Substitutions in a nanobody against the N-terminal domain of a GspE protein

The target is a type II secretion system protein from Desulfobacterales containing the GspE N-terminal domain; the sequence may be one domain of a longer protein. GspE proteins are the ATPases that power type II secretion.

Target sequence: MGNEYLTYRFGFMAVQKGFVTPEQVSNALEVQFDENVGAKKHRLIGEILVDMGFMDTSQVNKVLESMSEKPLPLLFDMRV

The site combines helical segments with the chain's C-terminal end. The helices supply a largely hydrophobic surface (Y5, Y8, F12, V15, P22, V25, L29, F33) edged by the acids E4, E23 and E30. The C-terminal stretch, L75 to V80, adds F76, M78 and exposed backbone. The binder is a nanobody, a single antibody domain whose loops CDR1, CDR2 and CDR3 provide most of the contacts.

Starting binder sequence: QVQLQESGGGLVQAGGSLRLSCAASGSISGFDFLGWYRQAPGKLRELVAAIIFKRFTDYADSVKGRFTISRDNAKNTVYLQMNSLKAEDTAVYYCNAIRLRGPPIYDYWGQGTQVTVSS

Here is the predicted structure of the unmutated complex.
Amino acid sequence: MGNEYLTYRFGFMAVQKGFVTPEQVSNALEVQFDENVGAKKHRLIGEILVDMGFMDTSQVNKVLESMSEKPLPLLFDMRV
Amino acid sequence: QVQLQESGGGLVQAGGSLRLSCAASGSISGFDFLGWYRQAPGKLRELVAAIIFKRFTDYADSVKGRFTISRDNAKNTVYLQMNSLKAEDTAVYYCNAIRLRGPPIYDYWGQGTQVTVSS
Repeated sequence: MGNEYLTYRFGFMAVQKGFVTPEQVSNALEVQFDENVGAKKHRLIGEILVDMGFMDTSQVNKVLESMSEKPLPLLFDMRV
Repeated sequence: QVQLQESGGGLVQAGGSLRLSCAASGSISGFDFLGWYRQAPGKLRELVAAIIFKRFTDYADSVKGRFTISRDNAKNTVYLQMNSLKAEDTAVYYCNAIRLRGPPIYDYWGQGTQVTVSS
């Protein structure tokens, strides 16, 4: 999982931007969890979403830019 | 509109247990975040436990192994089982639920329930 807080925030923001569905994020998180438990691979959630065909790298970069620009007063700030 | 109502708070001795309930006025099966926060006087509100994307659970380090979040979709209720309570667990506990559908985001909060742990 790496940084679980940032992983969940990435997923929420990607859904908020309309790039993925909550189900697609949930599936990618399950893949990430299985890899972290059963293998030494530690792919980031954005990489998994791209590899699964749900996002492209431009969309990942847009989410990451938004995360660095907005404060995180609680675990999730979902308002735009 | 979903309304959340917490219950189960109260006064308990250190080492004791409480079970908090958060009853929703509608279905909780569609929420992508179900969580418990707490706020002690003079402190910021902090996340305690959450069910995230319907299936992943996460806990604050200070409560791991002592607290368990769960849900009953048939009763539209989220629970927080709190065992081995400590004085530092004294706070108002709030239920939070978030549904993601793209804009708008549906973010609901309960009114809070007081938990007081005495030594």

Residues are numbered sequentially along each chain, not by an antibody scheme. In the starting model, binder F53 in CDR2 lay among G11, F12, P22, V25, S26 and L29 of the target, and its backbone hydrogen-bonded to S26. Beside it, R55 formed a salt bridge with E30 and F56 covered L29 and E30. F33 in CDR1 and L100 in CDR3 both met F12. D58, also in CDR2, sat against Y8 with its negative charge close to that of E4.

All structures and outcomes below are computed, not measured, and experiments might show different effects on binding. Each trial was compared with the parent, the best design at that point.

1. Trial 1 combined two CDR2 substitutions, I52V and D58W. The change was predicted to help binding, and both residues were carried into the new parent. V52 kept the contacts of I52 with Y8 and F12 and also reached F76. At position 58, an acid close to E4 gave way to an indole ring resting on E4, Y5 and Y8. Removing the like charge and adding aromatic surface beside two tyrosines probably contributed, although the trial does not separate the two substitutions. A framework contact between W109 and L74 was lost.

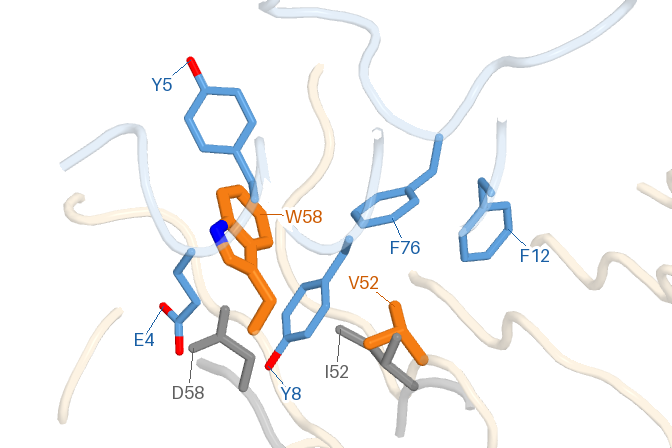
Close-up of I52V and D58W, with the old side chains in gray, the new ones in orange and target residues E4, Y5, Y8, F12 and F76 in blue. Throughout, dashed lines are the polar contacts of just the one model drawn; the discussion ignores those that don't recur across predictions.

2. Trial 2 combined F33L in CDR1 with N96G in CDR3. The pair was computed to be unfavorable for binding, so the parent was retained. The contacts do not explain this well. L33 still touched F12 and F76, as F33 had, and position 96 had no steady target contact before or after. Y37 and W109 of the binder even gained contacts with M78. One possible reason is that leucine, lacking an aromatic ring, filled the space between F12 and F76 less completely.

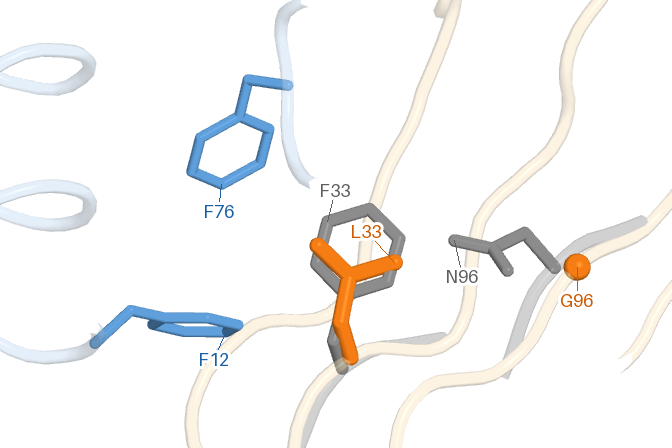
Close-up of F33L and N96G, with target residues F12 and F76.

3. Trial 3 combined D32W in CDR1 with I105Q in CDR3. Tighter binding to the target was computed for the pair, and W32 and Q105 entered the parent. D32 had touched only P22, whereas W32 covered both P22 and E23. Replacing an acid near E23 with a large, uncharged aromatic side chain plausibly suited this edge of the site. I105 had rested on Q16; Q105 made only marginal contact with Q16 and M78, so its share is unclear. The backbone hydrogen bond from F53 to S26, absent from the parent's model, was present here.

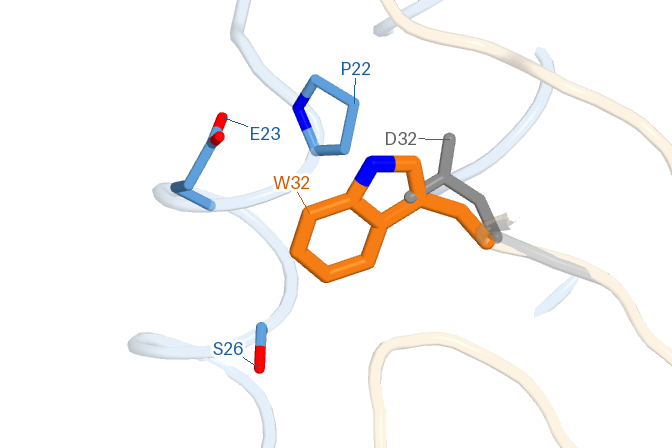
Close-up of D32W, with target residues P22, E23 and S26.

4. Trial 4 combined T57I in CDR2 with L100I in CDR3. In the model the double mutant looked like a step backward, and the parent was unchanged. Position 57 lay at the margin, grazing Y8 with either side chain. The clearer difference was at position 100, where L100 had packed against F12 and V15 and I100 held no steady contact. Isoleucine is as hydrophobic as leucine but branches closer to the backbone, so shape is a likelier cause than polarity. Framework residue L47 also lost its contact with F76.

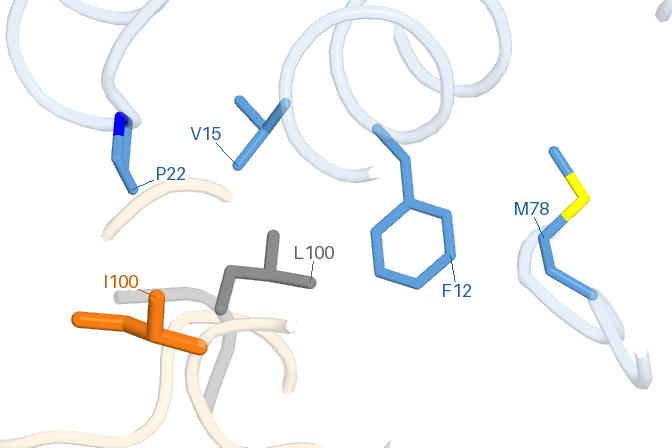
Close-up of L100I, with target residues F12, V15, P22 and M78.

5. Trial 5 combined two CDR2 substitutions, F53V and F56D. The variant's engagement with the target was predicted to fade severely, and the parent stood. F53 had filled the pocket formed by G11, F12, P22, V25, S26 and L29, while F56 had lain on Y8, L29 and E30. The variant had no reliable predicted placement, so its new contacts cannot be read. The loss of two aromatic side chains from a hydrophobic surface, one of them to an acid near E30, offers a reasonable explanation. The trial does not show which substitution mattered more.

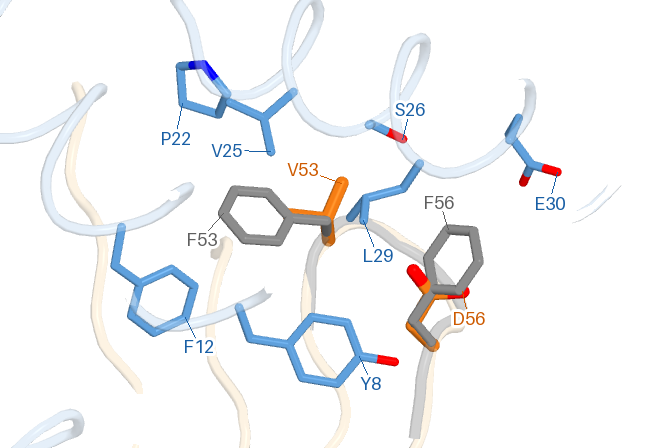
Close-up of F53V and F56D, with the variant laid onto the earlier design's pose and target residues Y8, F12, P22, V25, S26, L29 and E30.

6. Trial 6 combined W32L in CDR1 with V52I in CDR2. The change was predicted to hurt binding badly, and neither residue was carried forward. In the parent, W32 covered P22 and E23, and V52 touched Y8 and F12. No dependable arrangement was predicted for the variant. Leucine is hydrophobic but much smaller than tryptophan and has no ring, which may have left P22 and E23 poorly covered. V52I added only a little bulk, but its effect cannot be separated here.

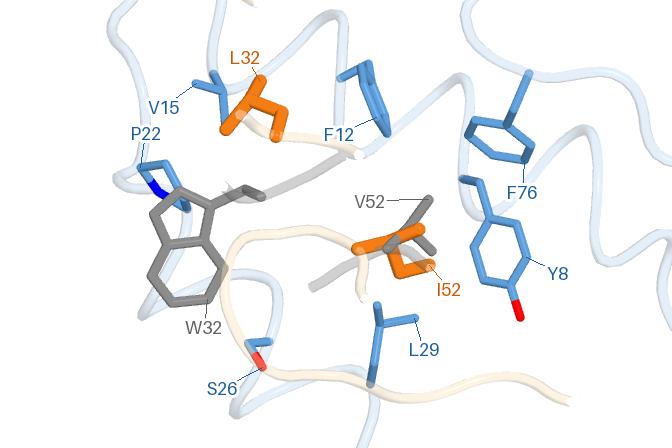
Close-up of W32L and V52I, with target residues Y8, F12, V15, P22, S26, L29 and F76.

7. Trial 7 combined F33V in CDR1 with F53T in CDR2. Together they were predicted to be strongly unfavorable for binding, and the parent was kept. F33 had met F12 and F76, and F53 had occupied the pocket around P22, V25 and L29. The variant's position on the target could not be modelled reliably. Both substitutions replaced a large aromatic side chain with a small one, and threonine also brought a polar hydroxyl group to a mainly hydrophobic pocket. Lost hydrophobic contact is therefore the likely cause, shared between the two in unknown proportion.

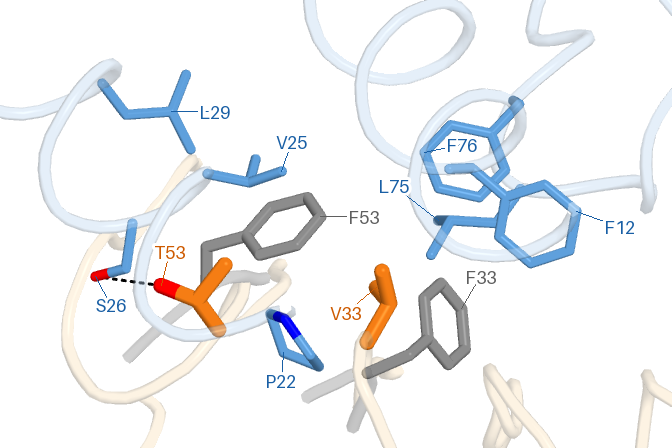
Close-up of F33V and F53T, with target residues F12, P22, V25, S26, L29, L75 and F76.

8. Trial 8 combined V52I and T57L, both in CDR2. Weaker binding to the target was computed, and the parent remained in place. I52 kept Y8 and gained F76 but lost F12, while position 57 again only grazed Y8. The neighboring F53 lost its contact with S26, including the backbone hydrogen bond. The extra bulk of one or both side chains may have disturbed the loop, though the model does not show which was responsible.

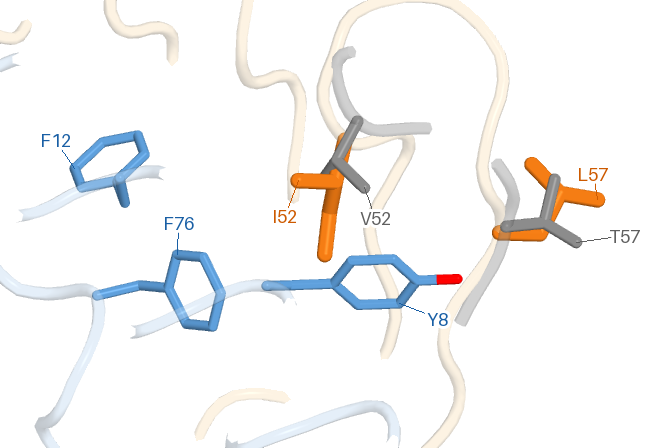
Close-up of V52I and T57L, with target residues Y8, F12 and F76.

9. Trial 9 combined two CDR1 substitutions, W32I and F33L. The double mutant looked, by prediction, like a large step backward, and the parent did not change. W32 had covered P22 and E23, and F33 had touched F12 and F76. With both replaced, the model gave no trustworthy placement. The new residues were still hydrophobic, so the probable deficit was in size and aromatic surface rather than polarity.

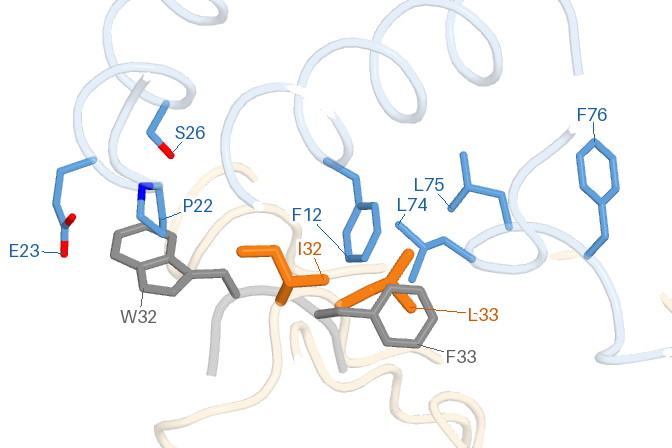
Close-up of W32I and F33L, with target residues F12, P22, E23, S26, L74, L75 and F76.

10. Trial 10 combined F31M in CDR1 with N96H in CDR3. The variant's engagement with the target was predicted to intensify, and M31 and H96 were carried into the new parent. Neither position had a steady target contact before or after, so the gain has no direct explanation at the substituted side chains. The differences lay in the framework: Y37 and R45 now contacted V80, and R45 formed a backbone-to-backbone hydrogen bond with it. An indirect effect is possible, but the contacts do not establish one.

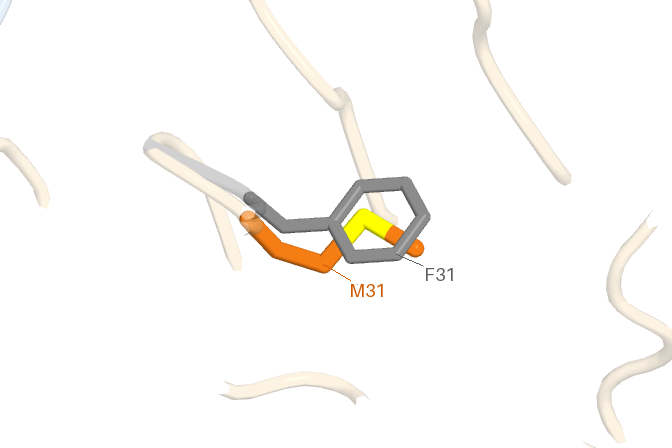
Close-up of F31M, with no target residue close enough to be drawn.

11. Trial 11 combined V52I in CDR2 with P103G in CDR3. The change was predicted to hurt binding severely, and the parent was retained. I52 kept Y8 and F12 but lost F76. Position 103 touched nothing on the target in either form. Elsewhere, Y37 lost its side-chain hydrogen bond to the backbone of D77 and its contact with V80, which R45 also lost; R101 gained P22. Glycine is more flexible than proline and may have loosened CDR3, but the contacts do not prove it.

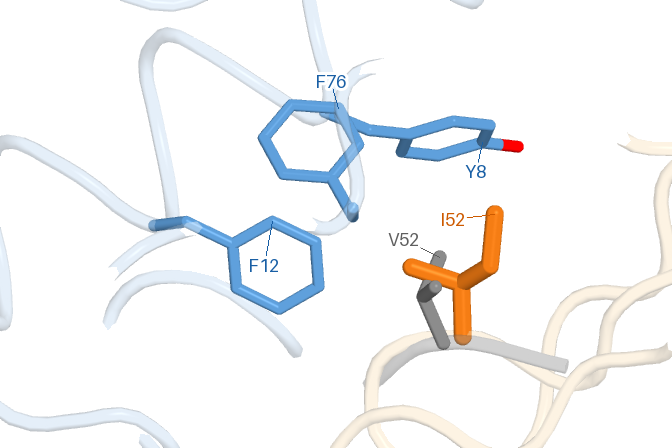
Close-up of V52I, with target residues Y8, F12 and F76.

12. Trial 12 combined R55L in CDR2 with Q105H in CDR3. The pair was computed to be highly unfavorable for binding, and the parent stood. R55 had formed a salt bridge with E30, and Q105 had rested on L75. No reliable placement was predicted for the variant. Leucine carries no charge and cannot form that salt bridge, which is the most direct explanation, although Q105H may have contributed.

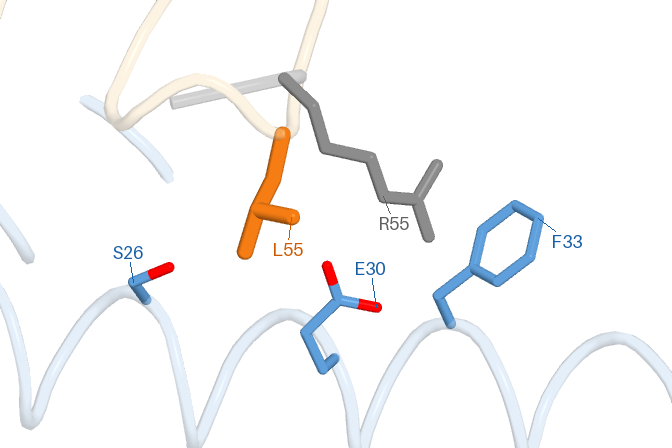
Close-up of R55L, with the variant laid onto the earlier design's pose and target residues S26, E30 and F33.

13. Trial 13 combined F53V and F56V in CDR2. Much weaker binding to the target was computed, and the parent was kept. F53 had filled its pocket between F12, P22, V25 and L29, and F56 had covered Y8, L29, E30 and F33. The variant settled into no dependable predicted position. Valine is hydrophobic, so polarity is not the issue; it is simply much smaller than phenylalanine and probably left both areas underfilled.

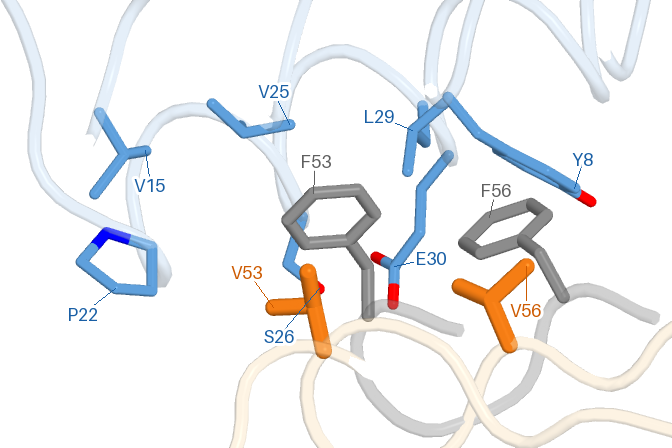
Close-up of F53V and F56V, with target residues Y8, V15, P22, V25, S26, L29 and E30.

14. Trial 14 combined V52Y in CDR2 with P103H in CDR3. The double mutant looked, in the computation, like a large step backward, and the parent was unchanged. Y52 kept Y8 and reached L29 but lost F12 and F76. The whole binder shifted on the target, and the links from Y37 to D77 and V80 and from the R45 backbone to V80 disappeared. Tyrosine is far bulkier than valine and may not have fitted between Y8, F12 and F76, though P103H could also have played a part.

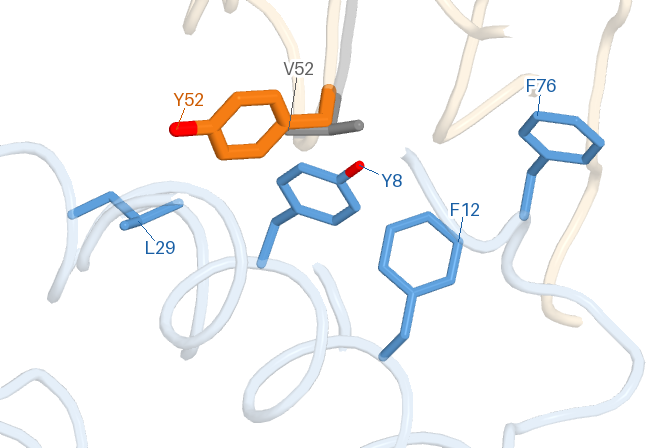
Close-up of V52Y, with target residues Y8, F12, L29 and F76.

15. Trial 15 combined W32D in CDR1 with R55K in CDR2. The variant's engagement with the target was predicted to fade, and the parent remained. K55 preserved the salt bridge with E30. D32 kept P22 but lost E23, and the binder shifted, giving up the framework links to D77 and V80 while L47 and I98 gained contacts with L75, F12 and M78. A small acid near E23 is a plausible weak point, since the two charges would repel, but the effect of R55K was not isolated.

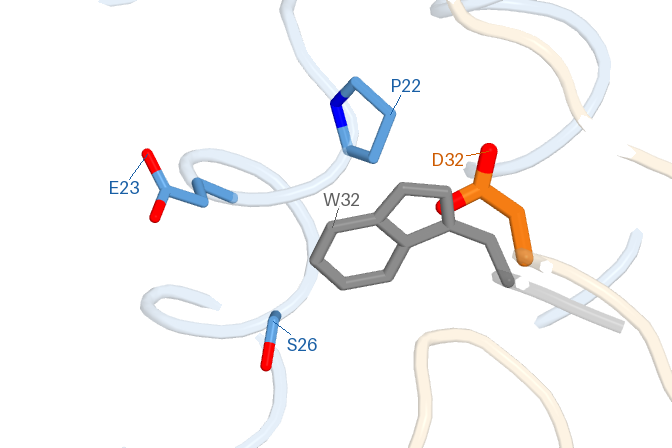
Close-up of W32D, with target residues P22, E23 and S26.

16. Trial 16 combined R55F in CDR2 with L100I in CDR3. The change was predicted to hurt binding severely, and the parent was kept. F55 made only slight contact with S26 and E30, and the salt bridge was gone. I100 held F12 and V15 but lost P22. An uncharged ring cannot replace a positive charge opposite E30, which probably accounts for part of the loss; the altered fit at position 100 may account for more.

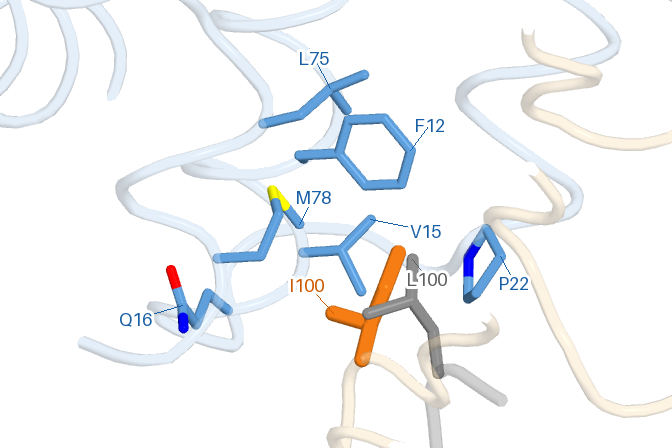
Close-up of L100I, with target residues F12, V15, Q16, P22, L75 and M78.

The overall best was the design from trial 10, predicted to be far better than the starting binder. It carries M31, W32, V52, W58, H96 and Q105.

Best design sequence: QVQLQESGGGLVQAGGSLRLSCAASGSISGMWFLGWYRQAPGKLRELVAAIVFKRFTWYADSVKGRFTISRDNAKNTVYLQMNSLKAEDTAVYYCHAIRLRGPPQYDYWGQGTQVTVSS

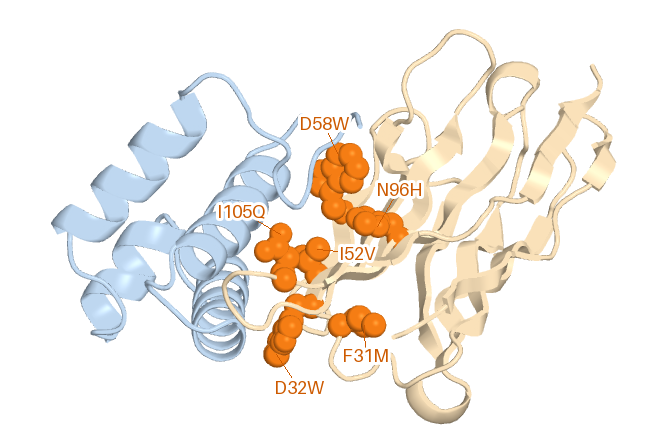
The whole final complex, with the target in pale blue, the binder in pale orange and the side chains that differ from the start shown as orange spheres.

The predictions favor a binder that presents large aromatic side chains to the target's hydrophobic helices. F53 is the center of this interface, in the pocket between F12, P22, V25 and L29, with F56 beside it over Y8, L29 and E30. Every smaller replacement at either position came with a large predicted loss, although always alongside another substitution. F33, against F12 and F76, also appears best left as phenylalanine, since leucine and valine fared worse in their pairs.

At the edges, charge matters as well as size. Tryptophan is favored at position 32, over P22 and E23, and at position 58, over E4, Y5 and Y8; acids are best avoided near these glutamates. Position 55 appears to need a positive charge facing E30. Arginine is the supported choice, because lysine kept the salt bridge but was tested only in a losing pair.

Smaller hydrophobic positions seem to depend on shape. Leucine is preferred to isoleucine at position 100, near F12, V15 and P22. Valine is the best-supported residue at position 52, where isoleucine and tyrosine appeared only in losing combinations. The framework contacts of Y37, R45 and L47 with the stretch from F76 to V80 also seem worth preserving. The benefit of M31 and H96 remains unexplained, and proline at position 103 is a cautious choice, since both replacements were tested together with changes at position 52.